The target is glutaredoxin-C15 from Oryza sativa subsp. japonica.

Target sequence: MERVAKLSTEKAVVIFTASNCPMCHTVVSLFSDLGVGAAVHELDRDPLHGRDMERDLARRLGRSPPVPAVFIAGKLVGSTDRVMSLHLAGKLVPMLKAAGAIWL

Starting minibinder: NKGLSAEEMLQRVKEMLGDYEEAEKEFYKLYPKLIEEVAEEARKAKSKKDLAKVRRYLHLLALMAKHFGVSLEKIKEIAKML

A model of the two together, with the target as the first chain:
């Protein structure tokens, strides 16, 4: 079973992080400020699957390290830069509403 | 130069965020410019759409300032203009 695919659909917003990731807390805080109850998975605290998930996410994002990696409604949105760009453009909140992560 | 759009400034920060060891240095270098540009956008804002955009910029700047331990005083001053 592909682990990233399974976990990424767990909740409306799923965020993969690592403990040595400076912007991970900031991105989690962005969603918390917007009223989202995100599922957060810390890759380096999963000894069985963490490395495989990191490789998978790096392949999907085209970068390493691949954190934070943000999924909304089971679809990879991207990392810090993409999420911040969506918020600045006024597109993040509508996306969260459509996913059922927040409401009016 | 004539000032960068907030989108262009975030693109520069994005490029530097790919190197987490450099991110703090780049934020401190960029923060005075970002604050001045957001303040100018706040002064120029005339529509609800403009104000909402400035509030989103301030939100992200506040998150980054908190992360890097920078005072929120100037962000709070700009927020009062809105």
């Amino acid at each position: 079973m592909e682990r990233v695919a399974k976990l990424s659909t767990e909740k409306a917003v799923v965020i993969f992080t690592a403990s040595n990731c400076p912007m991970c807390h900031t991105v989690v805080s962005l969603f918390s400020d917007l009223g989202v109850g995100a599922a957060v998975h810390e890759l380096d605290r999963d000894p069985l699957h963490g490395r495989d998930m990191e490789r998978d996410l790096a392949r999907r994002l085209g970068r390493s390290p691949p954190v934070p990696a943000v999924f909304i409604a089971g679809k990879l949105v991207g990392s810090t830069d993409r999420v911040m760009s969506l918020h600045l453009a006024g597109k993040l909140v509508p996306m969260l509403k459509a996913a059922g992560a927040i409401w009016l | 130069n004539k000032g960068l759009s907030a989108e262009e400034m975030l693109q520069r920060v994005k490029e530097m965020l790919g190197d987490y060891e450099e991110a703090e240095k780049e934020f401190y270098k960029l923060y005075p410019k970002l604050i001045e540009e957001v303040a100018e956008e706040a002064r120029k804002a005339k529509s609800k759409k403009d104000l909402a955009k400035v509030r989103r910029y301030l939100h992200l700047l506040a998150l980054m300032a908190k992360h890097f331990g920078v005072s929120l005083e100037k962000i709070k001053e700009i927020a009062k203009m809105l």

Every structure and binding outcome here is a computed prediction, not a measurement.

We begin with L60F, in the binder's third helix. Per the model, it probably boosts affinity greatly. The leucine rests against target M84, H87 and L88; the phenylalanine keeps M84 and L88, while binder L17 moves from target M23 to M84 and binder M64 picks up M23. The larger ring may fill this hydrophobic patch better. This variant becomes the incumbent, the design we build on.

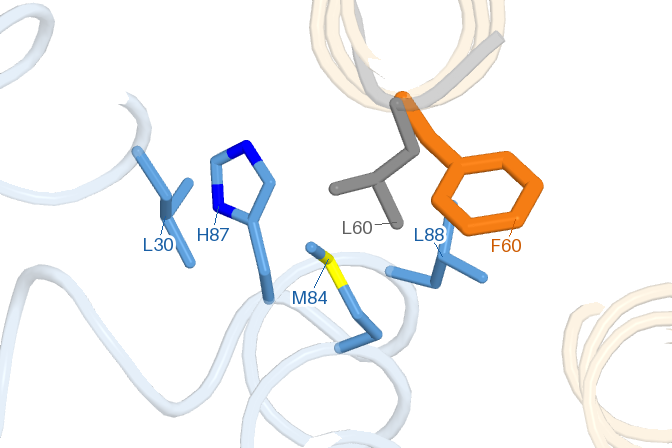
L60F beside target L30, M84, H87 and L88, with the old side chain gray, the new one orange and target residues blue. Dashes in these pictures mark polar contacts in a single prediction; only those that persist from model to model count as bonds in the text.

Next comes Y57K, on the same helix. In this binder, it is predicted to leave binding about the same. The tyrosine leans on target L88, which the lysine only grazes, so that contact seems to count for little. We keep Y57.

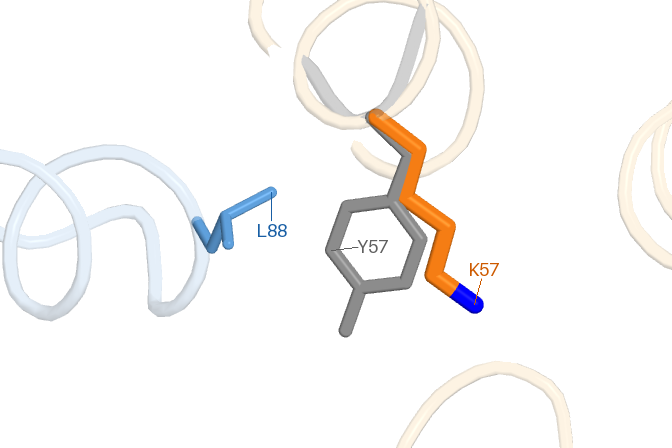
Y57K beside target L88.

Now take H59A, also in helix 3. Against the target, this variant is predicted to perform far worse than the incumbent. The histidine hydrogen-bonds to target D33 and H87 and sits against D33 and L34. Alanine cannot make those bonds, which may be why the model finds no reliable placement for the binder.

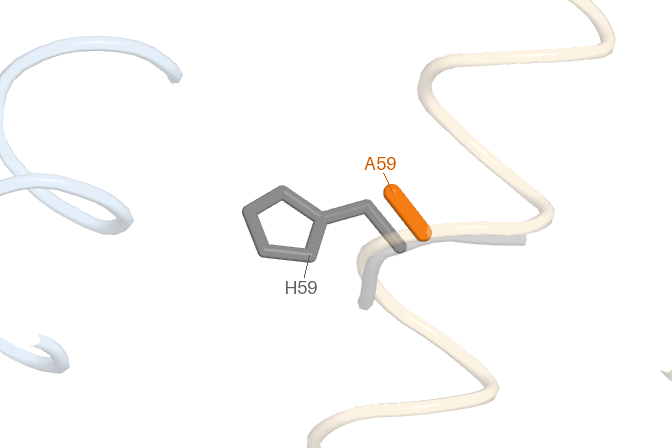
H59A, with the old binder laid onto the new pose and no target residue close enough to draw.

With Y57M, H59N and H67M together, the binder likely ranks far below the incumbent in predicted binding. The original helix 3 residues reach from target L88, through D33 and H87, to T26, which hydrogen-bonds with binder H67. The new arrangement is too uncertain to read. Losing H59 is a plausible cause, but this trial cannot separate the changes.

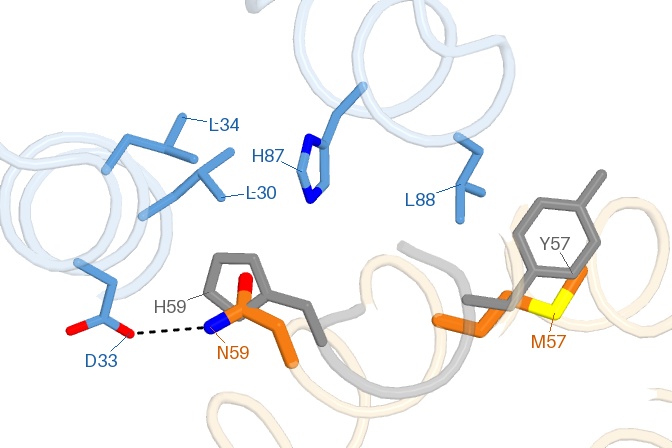
H59N and Y57M near target L30, D33, L34, H87 and L88.

What about H67N alone? In terms of modelled binding, it presumably leaves the binder on par with the incumbent. Asparagine gives up the histidine's packing against target P22 and M23 but preserves the hydrogen bond to T26, while some helix 1 contacts rearrange. A smaller polar group apparently suffices here. The incumbent stays.

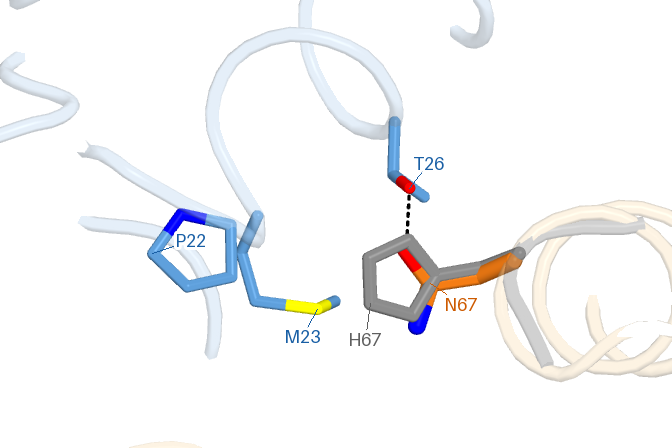
H67N beside target P22, M23 and T26.

We move to helix 1 for L17N, which, according to the model, probably lowers affinity. The leucine lies against target D81 and M84; the asparagine instead hydrogen-bonds to target R63. The binder shifts, and its H59 and H67 lose touch with target L34 and M23, respectively. The polar bond seems a poor trade for nonpolar packing, and L17 stays.

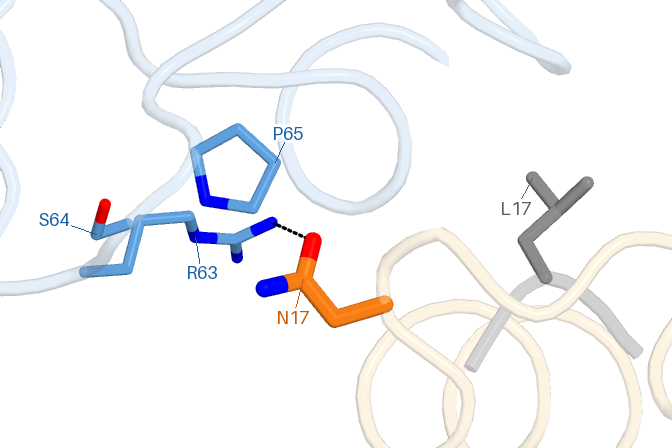
L17N near target R63, S64 and P65, with the old binder laid onto the new pose.

The next trial combines M9Y, R56N and H59N. In this binder, they are predicted to reduce binding sharply. M9, in helix 1, has no lasting target contact, but R56, in helix 3, hydrogen-bonds to the backbone of target H87 and L88. Short asparagines may fail to reach the partners of R56 and H59, though without a trustworthy pose or separate trials we cannot divide the blame. None is kept.

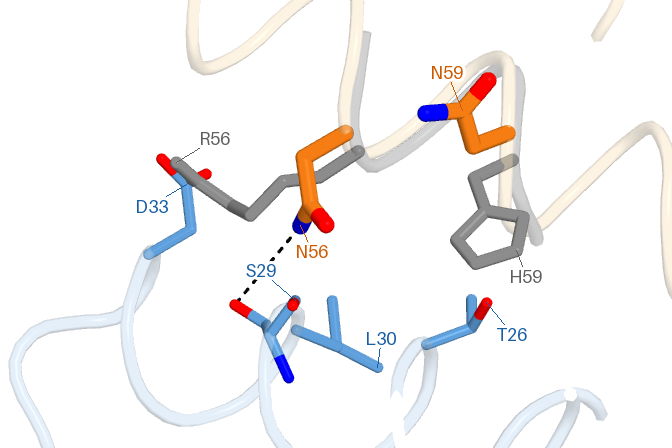
R56N and H59N with target T26, S29, L30 and D33, the old binder overlaid on the new pose.

The Y57I variant is expected to perform about as well as the incumbent against the target. Isoleucine, though hydrophobic, only brushes target L88 where the tyrosine packed. As with lysine, the ring looks dispensable, but with no gain the incumbent stands.

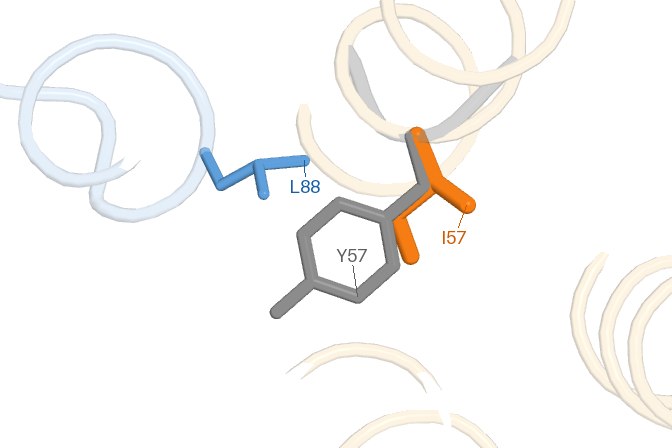
Y57I beside target L88.

With G18E, in the loop after helix 1, the binder's predicted binding likely ranks alongside the incumbent's. Glycine makes no regular contact. Glutamate forms a salt bridge with target R63 and a hydrogen bond to the backbone of target D81, but also brings its negative charge near that aspartate's. Attraction and repulsion may cancel, and we keep glycine.

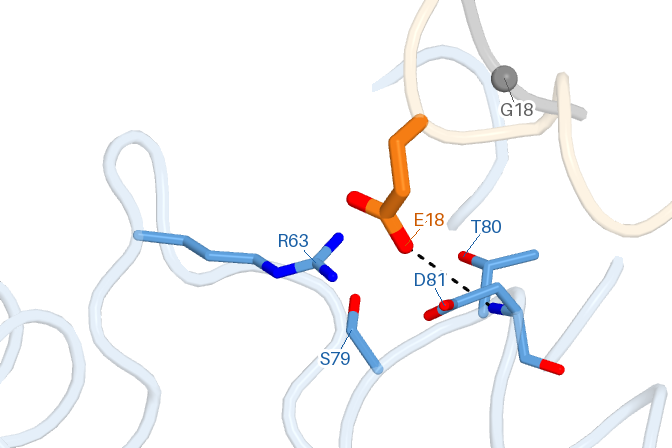
G18E near target R63, S79, T80 and D81, with the old binder overlaid on the new pose.

Now Y20P, in helix 2. In terms of computed binding, it presumably makes the binder superior to the incumbent. The tyrosine touches target M23, whereas proline meets target P22. Binder L17 returns from target M84 to M23, binder M64 leaves M23, and binder K14 gains target D81. The compact, rigid ring may seat this edge better. Y20P joins L60F in the incumbent.

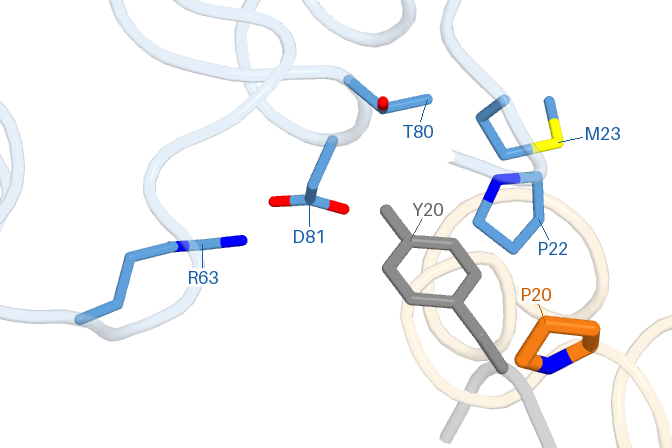
Y20P with target P22, M23, R63, T80 and D81.

Then come P20E, L51K and F60L, which together probably lower affinity, per the model. Glutamate still touches target P22, and position 51, in helix 3, stays off the interface either way. Leucine 60 regains target H87, but binder H59 loses target L30 and binder L63 loses target T26. Giving up F60 and P20, both helpful earlier, plausibly explains the drop. The incumbent holds.

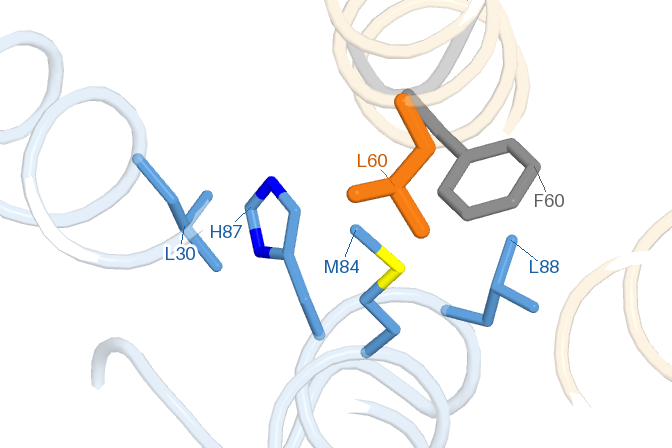
F60L beside target L30, M84, H87 and L88.

In this binder, K49E, H59A and H67D, all in helix 3, are predicted to reduce binding greatly. K49 has no consistent target partner, while the histidines supply hydrogen bonds to target D33, H87 and T26. No dependable pose emerges. H59A alone was similarly costly, so we learn little about its companions and keep none of them.

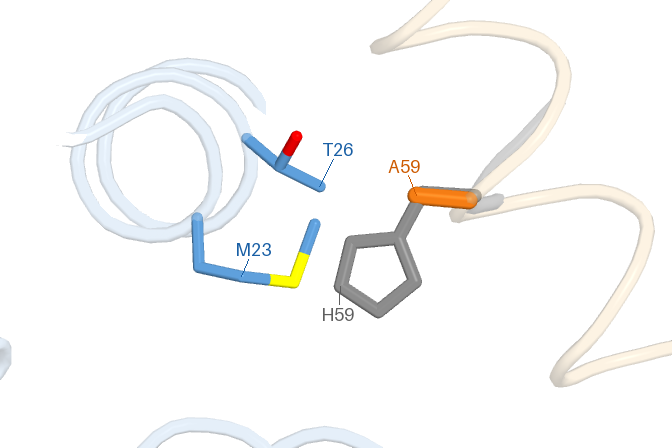
H59A with target M23 and T26, the old binder laid onto the new pose.

Next we have K14I, F60L and M64F. Against the target, this variant is predicted to outperform the incumbent. In helix 1, isoleucine drops the lysine's hydrogen bond to target S85 but still contacts D81, M84 and L88. In helix 3, F64 settles on target M84, which the methionine only skimmed, and L60 regains target H87. Binder E7 and Q11 now reach target L88, and Q11 bonds to S85. Added hydrophobic packing around M84 may outweigh the loss of F60, though no single change can take the credit. All three carry forward.

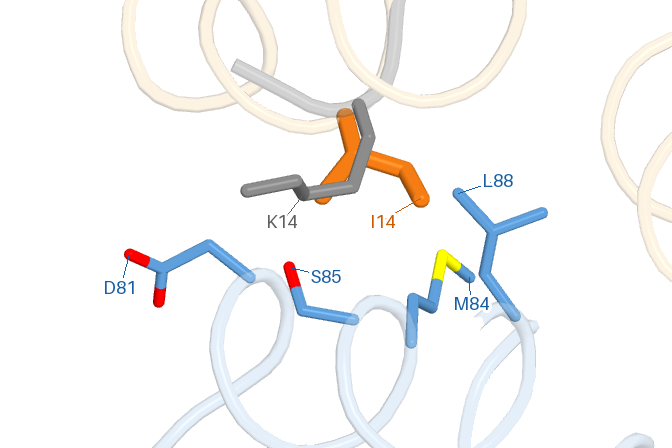
K14I beside target D81, M84, S85 and L88.

With I14E, the binder likely ranks far below this new incumbent in modelled binding. Glutamate still touches target M84 and L88 but no longer D81. Binder Q11 loses its hold on S85 and L88, and binder F64 comes off M84. A negative charge probably sits badly on a hydrophobic patch beside an aspartate. I14 stays.

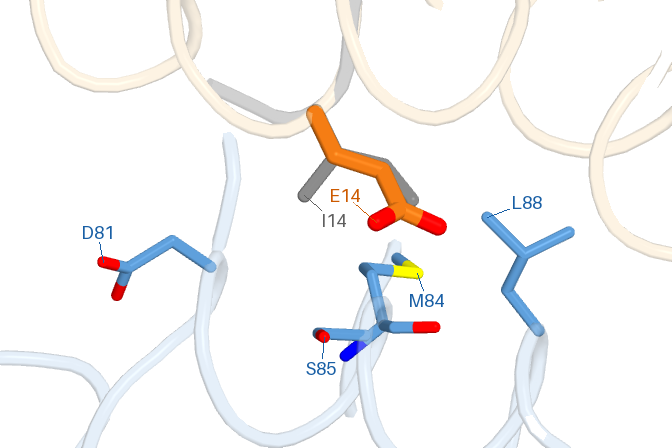
I14E beside target D81, M84, S85 and L88.

Consider E22K, H59Q and H67N. In predicted binding, they presumably make the binder inferior to the incumbent. Binder position 22, in helix 2, makes no stable contact either way, and N67 retains the bond to target T26. Glutamine 59 bonds to target H87 but loses D33, L30 and L34, while binder L60 and F64 leave target M84. Since H67N was neutral earlier, H59Q is the likeliest cause. We keep the incumbent.

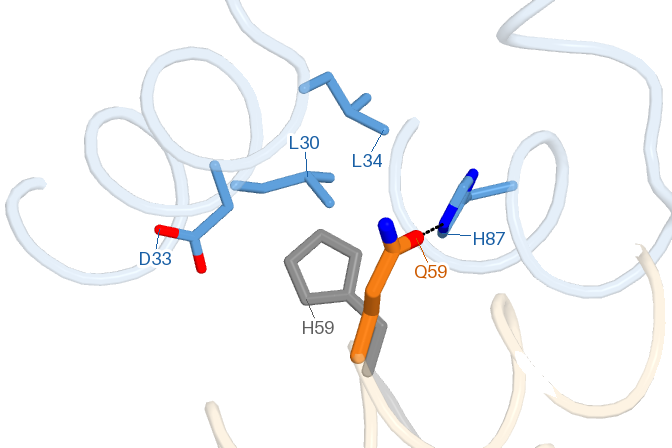
H59Q beside target L30, D33, L34 and H87.

The best design overall carries K14I, Y20P and M64F, with position 60 back to leucine, and is predicted to bind far better than the start.

Final sequence: NKGLSAEEMLQRVIEMLGDPEEAEKEFYKLYPKLIEEVAEEARKAKSKKDLAKVRRYLHLLALFAKHFGVSLEKIKEIAKML

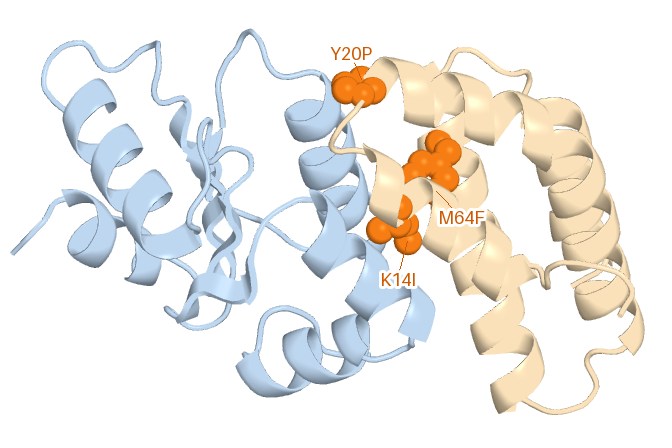
The whole final complex, with the target pale blue, the binder pale orange and side chains that differ from the start as orange spheres.

So what does this target want? The predictions favor hydrophobic cover for its M84 and L88, supplied here by binder L10, I14, L60 and F64. An aromatic ring at 60 helps, yet leucine serves alongside I14 and F64. They also favor leucine at binder position 17, near target M23, and proline over tyrosine at 20.

Among the polar contacts, they favor histidine at binder position 59, bridging target D33 and H87; every variant that replaces it fares worse. Position 67 can bond to target T26 with histidine or asparagine. Binder R56 holds the backbone of target H87, though it is never tested alone, while position 57 tolerates lysine or isoleucine. Above all, the predictions argue against replacing H59, putting a negative charge at 14, or trading L17 for a small polar side chain.